Researcher: Here are the two sequences we are working from.
Target, bacterial large ribosomal subunit protein uL22: MAFAVARARYLRIAPRKLRLVADLIRGKTVEEARTMLAYSLKRGAPLLSKVLESAVANAEYVATERNERIDSEEMLVTWITVDEGPTLRRFRPQPRGRATRIRKRSSHVELWLGEAVEAEEGAGVKATR
Starting binder, an antibody Fv with VH and VL chains: VH: EVQLQESGPSLVKPSQTLSLTCSVTGDTSTNVLESWIRKFPGNKLEYMGYIYDEEYIDYHPSLKSRISITRDTSKNQYYLQLNSVTTEDTATYYCARDFGLYWGQGTSVTVSS VL: DIVLTQSPATLSVTPGDSVSLSCRASQSVSNDLHWYQQKSHESPRLLIKYASKLLSGIPSRFSGSGSGTDFTLSINSVETEDFGMYFCQQQYTKPMTFGGGTKLEIK

Computed backbone of the complex, before any changes:
């Protein structure tokens, strides 16, 4: 059984916001995930799309090194985690010598692809190809 | 068919290092996730960590200072080392693959003087 | 850490009964909640992924439901081979955690 993984660190988005998009694609095929991310208006969608395509490229690289063919579109997003990255704290000058604290949150994501063999009996979950 | 089997000592003294081996048969792929999970007396399960390759390793935060998970792809073996054990580390230790899709039979380890 | 609370701790039933086992998470895990069975002297066996997706080879009397914080494993017409421990597990947030288990035993 083959796995592929891609990681992106220090994404400039709050983890809660990115998790909303990650939840859309967890357990989906690559084909389904591409569609969901392409039609999403959430700021996190283009970020996860880049991570997804990196994971697909890694899967294709491994298959090429083994002289195997894979159907990368039928692979599943088997695991995706979004962790809190560093928070940058900055100050904006204010009248009367006060400063307002600004927080810039970041996220780390890992996206894992696996084979569709883990689907329900009959593997009827995967999209028609 | 992939099979996993744990091996190692059944008794370890406190302060010593627990070393376990997971031997894998039926698959020689190097692009897989291997995990260590333990079951304490009283049926409590703890996910200890995983290795995919030397770049992708993760450990439970409470174990991070004393755990090491490694592999030898030429032997198709995965290793757990747990340093400075106490009686609280007494458990049945399992290796697992693919986030719990395949499990070894488990090996019972008692930490006692 | 996300705490998974399983209830009841023990469930005593007669074969043929239908049962529901509960797993509650301390914060949302979306659908990233999975169910395992462990019989005496055996390794855990994965039954259900993503709250409701039954794995190949698992009897159809098993089903799962829920999302967010409240999850249920249901067994329709318990068979004698179903007695043992049942655990839920989340992998939404590291560290991955397990529930404390529900023991399904014969009445």
């Amino acid at each position: 059984m083959a796995f592929a993984v891609a990681r992106a660190r220090y994404l400039r988005i709050a983890p809660r916001k990115l998790r909303l998009v990650a939840d859309l694609i967890r357990g989906k095929t690559v084909e389904e995930a591409r569609t969901m991310l392409a039609y999403s208006l959430k700021r996190g969608a283009p970020l996860l799309s880049k991570v997804l395509e990196s994971a697909v490229a890694n899967a294709e690289y491994v298959a090429t090194e083994r002289n195997e063919r894979i159907d990368s579109e039928e692979m599943l997003v088997t695991w995706i985690t979004v962790d809190e990255g560093p928070t940058l704290r900055r100050f904006r000058p204010q009248p009367r010598g006060r400063a307002t604290r600004i927080r810039k949150r970041s996220s780390h994501v890992e996206l894992w692809l696996g084979e569709a063999v883990e689907a329900e009996e009959g593997a009827g979950v995967k999209a028609t190809r | 068919e992939v099979q996993l089997q744990e091996s190692g000592p059944s008794l370890v003294k406190p302060s010593q290092t627990l070393s376990l081996t997971c031997s894998v048969t039926g698959d020689t792929s190097t692009n897989v996730l291997e995990s260590w999970i333990r079951k304490f007396p009283g049926n409590k399960l703890e996910y200890m960590g995983y290795i995919y390759d030397e770049e992708y390793i993760d450990y439970h935060p409470s174990l991070k200072s004393r755990i090491s998970i490694t592999r030898d792809t030429s032997k198709n073996q995965y290793y757990l080392q747990l340093n400075s054990v106490t009686t609280e580390d007494t458990a049945t230790y399992y290796c697992a693959r693919d986030f719990g899709l395949y499990w070894g039979q488990g090996t019972s380890v008692t930490v006692s003087s | 850490d996300i705490v998974l609370t399983q209830s009841p701790a023990t469930l005593s039933v007669t074969p043929g009964d239908s049962v529901s086992l509960s797993c509650r998470a301390s914060q949302s895990v979306s659908n990233d909640l999975h169910w395992y069975q462990q019989k005496s002297h055996e390794s855990p066996r994965l039954l259900i992924k993503y709250a409701s997706k039954l794995l190949s080879g698992i009897p159809s009397r098993f089903s799962g439901s829920g999302s967010g914080t409240d999850f249920t494993l249901s067994i329709n017409s318990v068979e004698t081979e179903d007695f043992g421990m049942y655990f839920c597990q989340q992998q939404y947030t590291k560290p991955m955690t397990f529930g404390g288990g529900t023991k399904l035993e014969i009445k």
Where does the binder sit?

Modeller: On a face built from the target's strands, around F3 to R7, W79 and W112, with helix residues such as R19, D23 and R66 at its edges. VH covers F3, V5 and W112; VL covers R19, D23 and R26; both reach W79. I number each chain sequentially, and residues without a chain name belong to the target. Nothing here has been tested at the bench: structures and effects alike are model-based predictions.

Researcher: First round: VH Y56→G, VL K53→E, VL L54→H and VL M96→I. In the starting design, VH Y56 lies against V5 and R7, VL K53 hydrogen-bonds to the backbone of G27, VL L54 grazes E120, and VL M96 rests on W79. What's the predicted effect on binding?

Modeller: Negative. The starting design remains the current lead. VH G56 only grazes R7, and VL E53 and H54 find no steady partner, while VL I96 still covers W79. Glycine has no side chain to replace the tyrosine ring, which probably contributes, though the four mutations can't be separated.

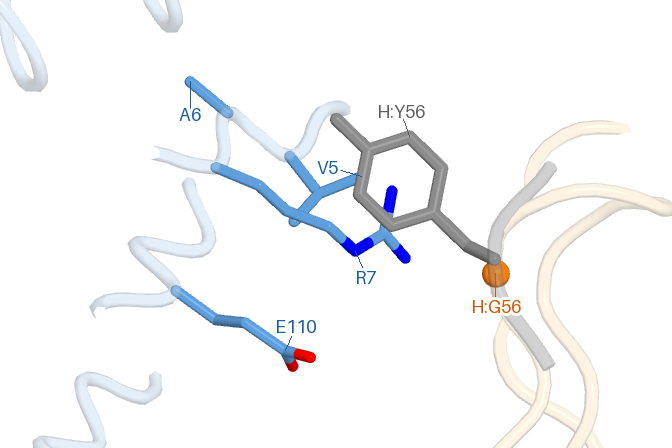
Close-up of VH Y56→G, with the old side chain in gray, the new one in orange and target residues V5, A6, R7 and E110 in blue. Here and below, any dashes link polar atoms that lie close in one sampled model; the text goes by what most predictions agree on, which may be fewer bonds.

Researcher: Next, VH L33→I with VH D98→G. L33 sits against W112, and D98 against F3. Would predicted binding get stronger?

Modeller: No, it would weaken, and by a lot. The current lead stands. The model no longer settles on a binding arrangement, so there are no new contacts to read. Glycine gives up the side chain facing F3, a possible factor. L33→I is a mild swap on paper, and the contacts don't explain so large a drop.

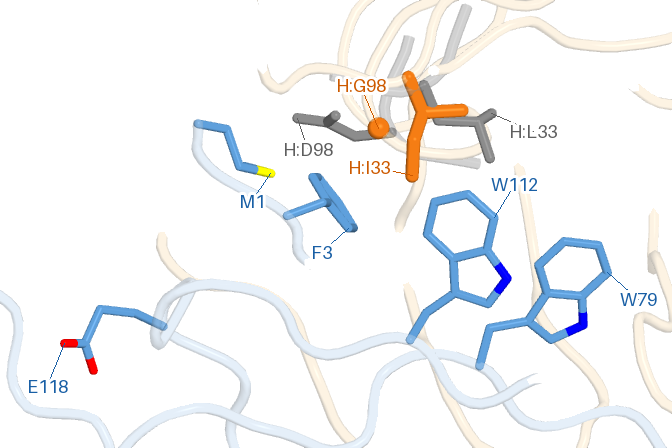
Close-up of VH L33→I and D98→G, with target residues M1, F3, W79, W112 and E118.

Researcher: Now VH Y50→F, VH F99→L, VL L55→F and VL Y92→F. VH Y50 packs against W79 and W112 and hydrogen-bonds to E110. VH F99 touches F3, W79 and W112. VL L55 brushes E118. VL Y92 covers R19, D23 and R26, with a hydrogen bond to D23. Weaker or stronger, by prediction?

Modeller: Weaker, by a wide margin, so the lead is unchanged. No reliable pose comes back. Phenylalanine keeps tyrosine's ring but loses its hydroxyl, so the hydrogen bonds to E110 and D23 can't be made. That is a likely cost, but the round doesn't isolate it.

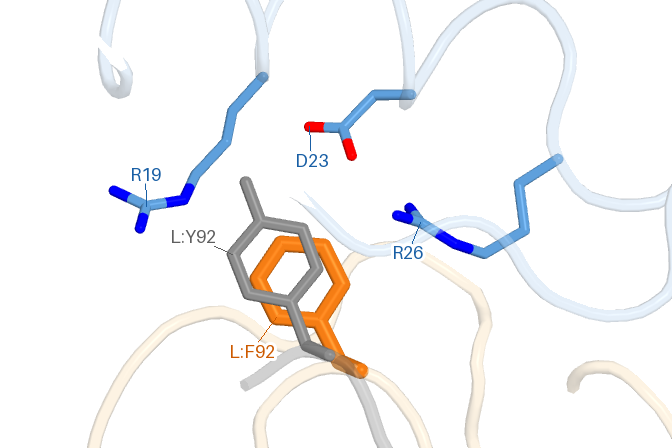
Close-up of VL Y92→F, with target residues R19, D23 and R26.

Researcher: This round has VH V32→D, VH Y50→F, VH F99→E and VL L54→R. V32 grazes M1 and VL L54 grazes E120; Y50 and F99 have the contacts I just described. What's the predicted effect?

Modeller: Negative, and strongly so. The lead holds. Again the model finds no dependable pose. F99→E would place a charge among F3, W79 and W112, a greasy, aromatic setting that probably suits it badly. The other three mutations may share the blame.

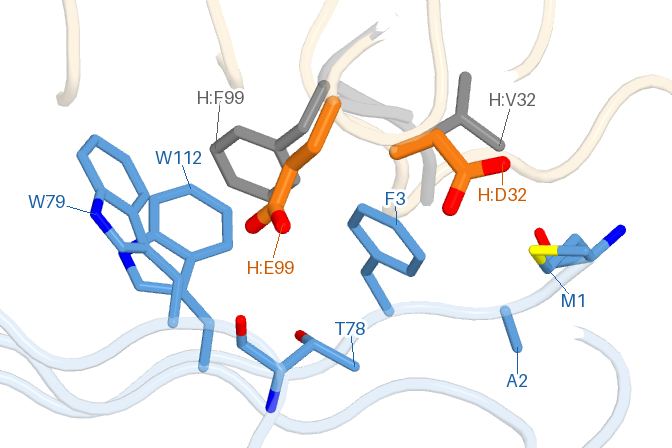
VH F99→E and V32→D laid onto the earlier design's pose, with target residues M1, A2, F3, T78, W79 and W112.

Researcher: Take VH S29→D with VH Y56→E. S29 hydrogen-bonds to R66, and Y56 lies against V5 and R7. If the binder carried both, would its predicted binding get stronger?

Modeller: No, it would become much weaker, and the current lead stays. The binding arrangement is lost. Opposite charges near R66 and R7 might have been expected to help, so charge doesn't explain this. Losing the tyrosine ring beside V5 is one plausible cost.

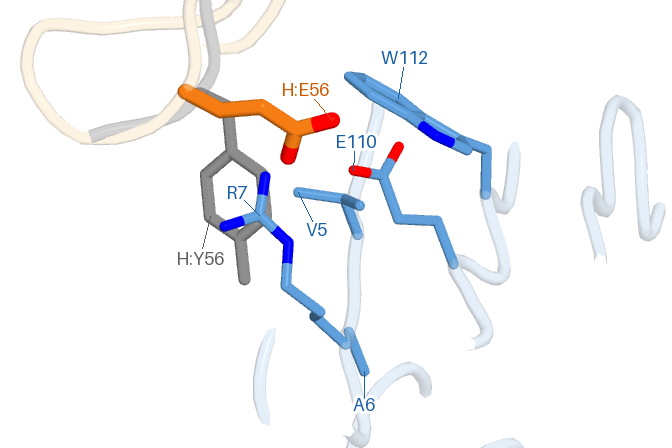
VH Y56→E laid onto the earlier design's pose, with target residues V5, A6, R7, E110 and W112.

Researcher: Then VH S29→N with VH L33→F. S29 still has its hydrogen bond to R66, and L33 its contact with W112. Weaker or stronger, by prediction?

Modeller: Stronger, a plain gain. Both mutations carry forward in the new current lead. N29 keeps the hydrogen bond to R66 and also packs against R66 and A2. F33 now touches W79 as well as W112. A larger, aromatic side chain probably suits two tryptophans, though the pair can't be credited separately.

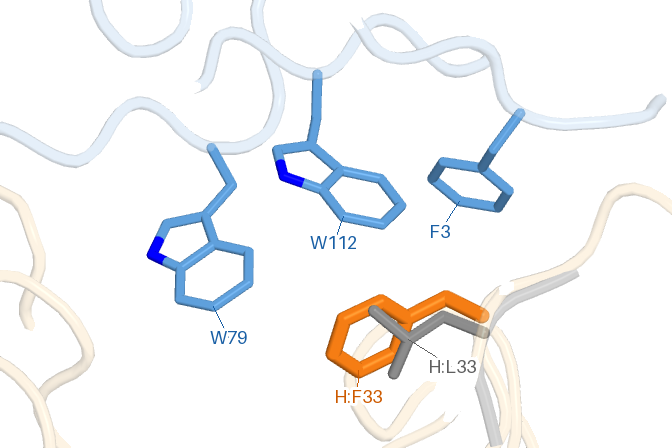
Close-up of VH L33→F, with target residues F3, W79 and W112.

Researcher: On that lead, VH Y52→V, VH F99→M, VL N31→K and VL Q91→R. Y52 hydrogen-bonds to the backbone of F3 and packs on F3, V5 and W112. F99 covers F3, W79 and W112. VL N31 grazes R26. VL Q91 packs on W79 and makes a backbone hydrogen bond to it. What's the predicted effect?

Modeller: Negative, by a large margin; the lead is kept. The pose shifts. V52 holds only W112, M99 only W79, and VL K31 nothing steady, while R91 keeps both of Q91's contacts. VH Y50 gains hydrogen bonds to R7 and E110, but VL Y50 no longer packs on R26. Valine is smaller than tyrosine and can't form its side-chain hydrogen bond, which probably loosens the hold on F3.

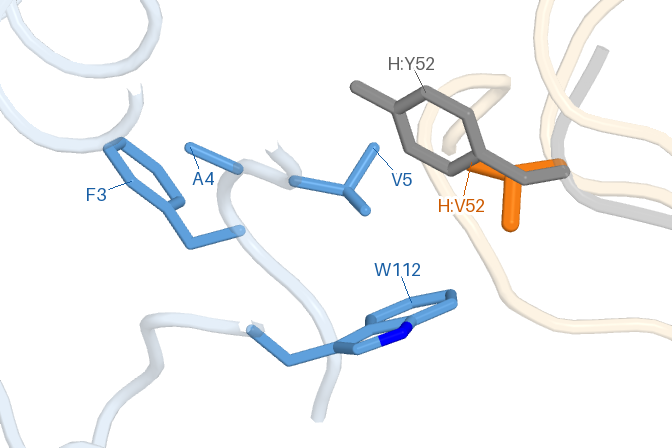
Close-up of VH Y52→V, with target residues F3, A4, V5 and W112.

Researcher: Now VH N29→E, VH Y56→Q, VL K94→R and VL M96→W. N29 holds A2 and R66. Y56 in this lead touches V5, R7 and E110. VL K94 packs on W79 and forms a salt bridge with E110, and M96 rests on W79. Would predicted binding get stronger?

Modeller: No, it would weaken sharply, so the lead is untouched. No trustworthy pose emerges. Glutamine is polar but lacks tyrosine's ring, a probable loss at V5. K94→R preserves the positive charge, so charge alone doesn't account for the result.

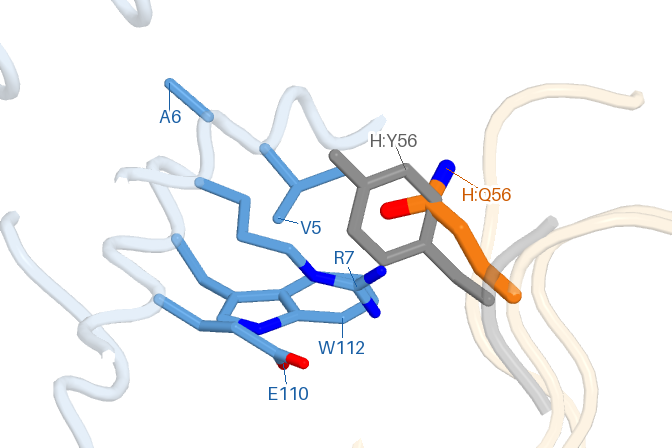
VH Y56→Q laid onto the earlier design's pose, with target residues V5, A6, R7, E110 and W112.

Researcher: Next, VH Y56→W, VL Y50→S, VL L55→I and VL Y92→R. VH Y56 touches V5, R7 and E110. VL Y50 packs on R26, G27 and T78 and hydrogen-bonds to the backbone of T78. VL L55 brushes E118, and VL Y92 holds R19, D23 and R26. Weaker or stronger, by prediction?

Modeller: Weaker, by a great deal. The lead stays put, and the model can't place the variant with confidence. Y92→R brings a positive charge close to R19 and R26, where repulsion is likely. The other changes, including the bulkier tryptophan, can't be ruled out as causes.

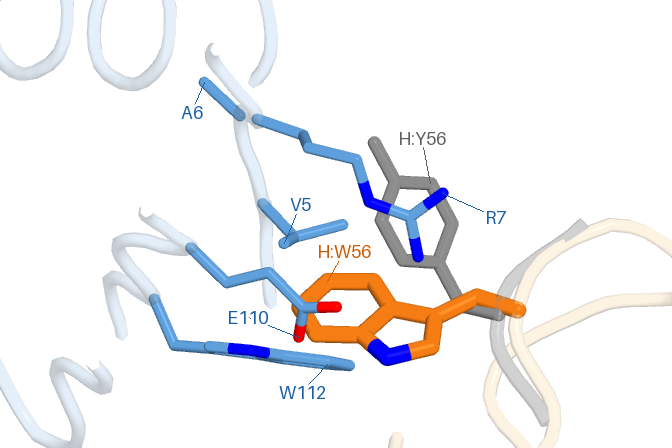
VH Y56→W laid onto the earlier design's pose, with target residues V5, A6, R7, E110 and W112.

Researcher: Two mutations this time: VH D98→N and VL Q91→G. D98 packs against F3; Q91 packs on W79 and has its backbone hydrogen bond there. What's the predicted effect?

Modeller: Negative, and severe, so the lead remains. The pose is lost. D98→N barely alters size, whereas Q91→G removes the side chain lying on W79. The second looks the likelier culprit, but this round alone can't prove it.

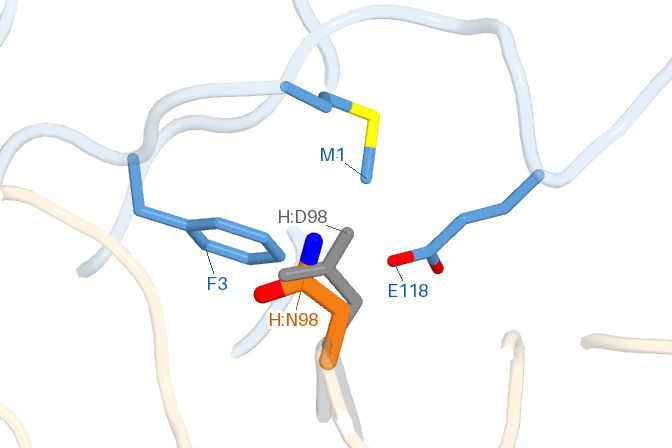
Close-up of VH D98→N, with target residues M1, F3 and E118.

Researcher: Then VH F33→V, VH Y50→D, VL K53→L and VL L54→T. F33 and Y50 both pack on W79 and W112. VL K53 just brushes E118 in this lead, and L54 has no steady contact. If the binder carried all four, would its predicted binding get stronger?

Modeller: No, much weaker. The lead is retained, and no firm pose is left to inspect. Y50→D swaps an aromatic ring for a negative charge near E110, probably an unfavorable pairing. F33→V also shrinks the side chain facing the tryptophans.

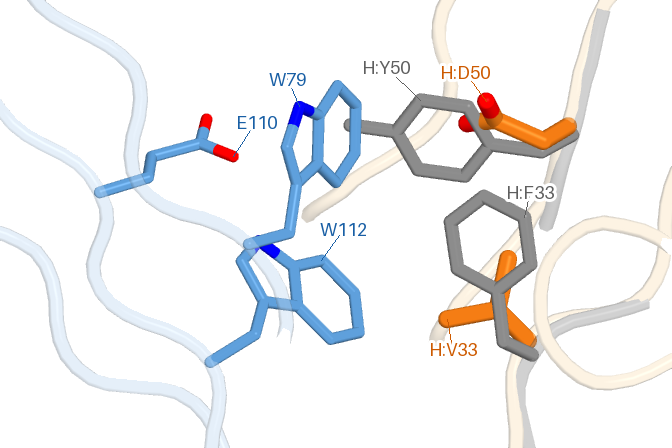
VH F33→V and Y50→D laid onto the earlier design's pose, with target residues W79, E110 and W112.

Researcher: What about VH N29→S, back to the starting residue, with VH Y52→L? N29 holds A2 and R66; Y52 holds F3, V5 and W112. Weaker or stronger, by prediction?

Modeller: Weaker, by a large step, and the lead doesn't change. The modelled complex loses its defined pose. Leucine is greasy but can't supply tyrosine's hydrogen bond to the F3 backbone. Since serine sat at 29 in the starting design, Y52→L is the likelier main cause.

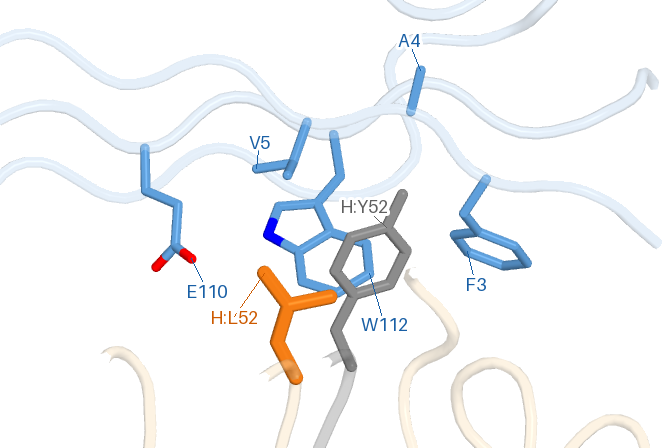
Close-up of VH Y52→L, with target residues F3, A4, V5, E110 and W112.

Researcher: Now VH T30→K, VH N31→Y, VH D53→N and VH D98→N. T30 grazes R66. N31 packs on V62 and pairs backbone to backbone with F3. D53 has no steady contact, and D98 packs on F3. What's the predicted effect?

Modeller: Positive, a plain improvement. All four mutations carry forward in the new current lead. Y31 keeps the backbone pairing and spreads over A2, V62, E65 and R66, with a hydrogen bond to E65. K30 grazes E65, N53 touches nothing steadily, and N98 still packs on F3. Elsewhere, N29 gains a hydrogen bond to the backbone of M1, and VL K94 a salt bridge with D83. Tyrosine's size and polarity probably suit this mixed patch, though the gain belongs to the set.

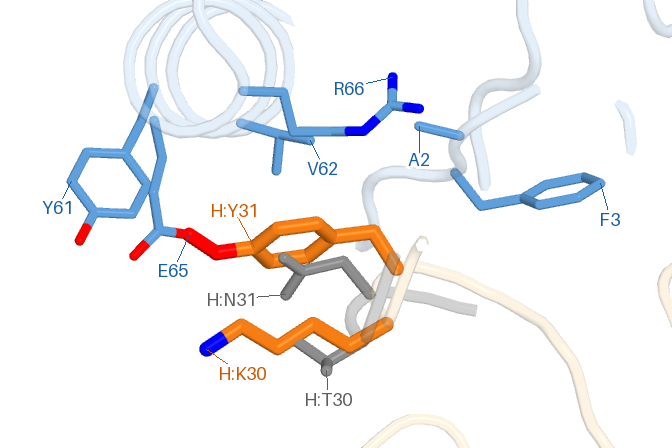
Close-up of VH N31→Y and T30→K, with target residues A2, F3, Y61, V62, E65 and R66.

Researcher: On the new lead, VH F33→W, VH Y56→E, VH L101→E and VH Y102→D. F33 packs on W79 and W112, Y56 on V5, R7 and E110, and L101 on E121. Y102 has no steady contact. Would predicted binding get stronger?

Modeller: No, it would weaken heavily; the lead stays. No usable pose results. L101→E sets a negative charge beside E121, and Y56→E does the same near E110, so repulsion may contribute. Whether tryptophan at 33 is harmful by itself remains open.

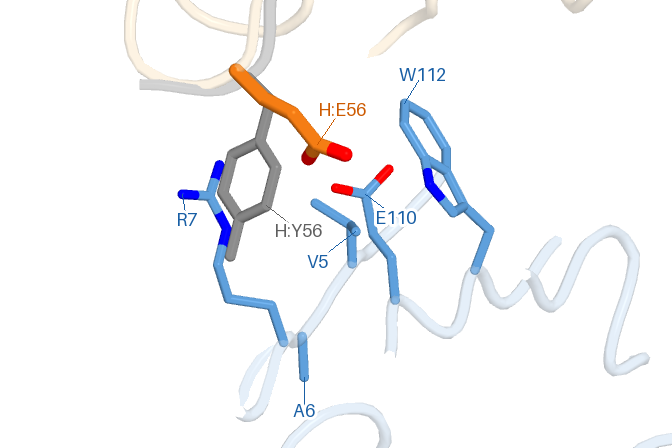
VH Y56→E laid onto the earlier design's pose, with target residues V5, A6, R7, E110 and W112.

Researcher: And VH Y50→G, VH Y102→W, VL S56→D and VL Y92→V? VH Y50 packs on W79 and W112 and hydrogen-bonds to E110. Y102 is free of steady contacts. VL S56 grazes E120, E121 and G122, and VL Y92 holds R19, D23 and R26. Weaker or stronger, by prediction?

Modeller: Weaker, again by a lot, and the lead is unchanged. The pose shifts. G50 touches nothing steadily, W102 packs on K126 and R129, and VL D56 grazes A119, V125 and R129. VL V92 has only a backbone pairing with V82. VH F33 loses W79, and VL K94 gives up W79 and its salt bridge for other contacts with D83. Removing two tyrosines probably costs more than the new contacts return.

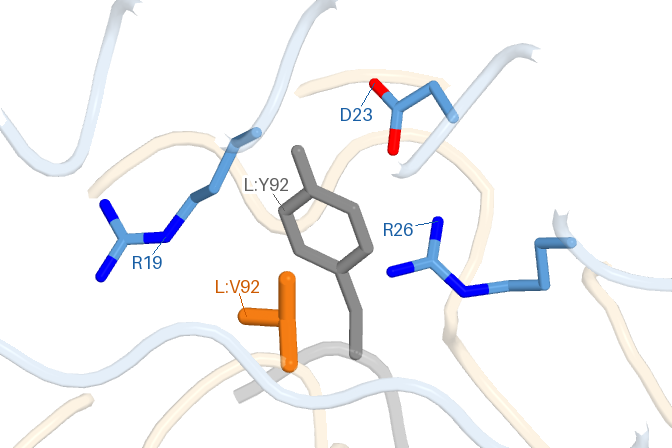
Close-up of VL Y92→V, with target residues R19, D23 and R26.

Researcher: Which design is the overall best, then?

Modeller: The current lead, with VH S29→N, T30→K, N31→Y, L33→F, D53→N and D98→N. It is predicted to bind far better than the starting design.
Final binder: VH: EVQLQESGPSLVKPSQTLSLTCSVTGDTNKYVFESWIRKFPGNKLEYMGYIYNEEYIDYHPSLKSRISITRDTSKNQYYLQLNSVTTEDTATYYCARNFGLYWGQGTSVTVSS VL: DIVLTQSPATLSVTPGDSVSLSCRASQSVSNDLHWYQQKSHESPRLLIKYASKLLSGIPSRFSGSGSGTDFTLSINSVETEDFGMYFCQQQYTKPMTFGGGTKLEIK

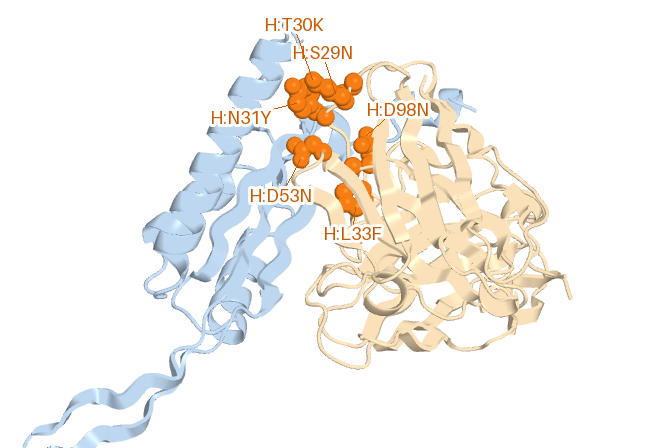
The whole final complex, with the target in pale blue, the binder in pale orange and the side chains that differ from the start as orange spheres.

Researcher: So what does this target want from a binder?

Modeller: The predictions favor an aromatic VH center. Phenylalanine at 33 and 99 faces W79 and W112; every substitute tried for F99 came with a large loss, as did valine or tryptophan for F33. Tyrosines at VH 50, 52 and 56 combine a ring with polarity, and no round that replaced one did well. At the edge, N29 and Y31 suit the mixed patch around A2, V62, E65 and R66. Acids at 29 came with large losses despite R66. N98 is tolerated in the final design, so aspartate isn't essential there.

On VL, the predictions favor keeping Y50 over R26, G27 and T78, and Y92 over R19, D23 and R26. They also favor Q91 on W79 and a lysine at 94 to meet D83 and E110. Avoid cutting large contact residues down to small ones, placing acids near E110 or E121, or adding positive charge beside R19 and R26. Nearly all of this comes from mutations made together, so each position's own share remains uncertain.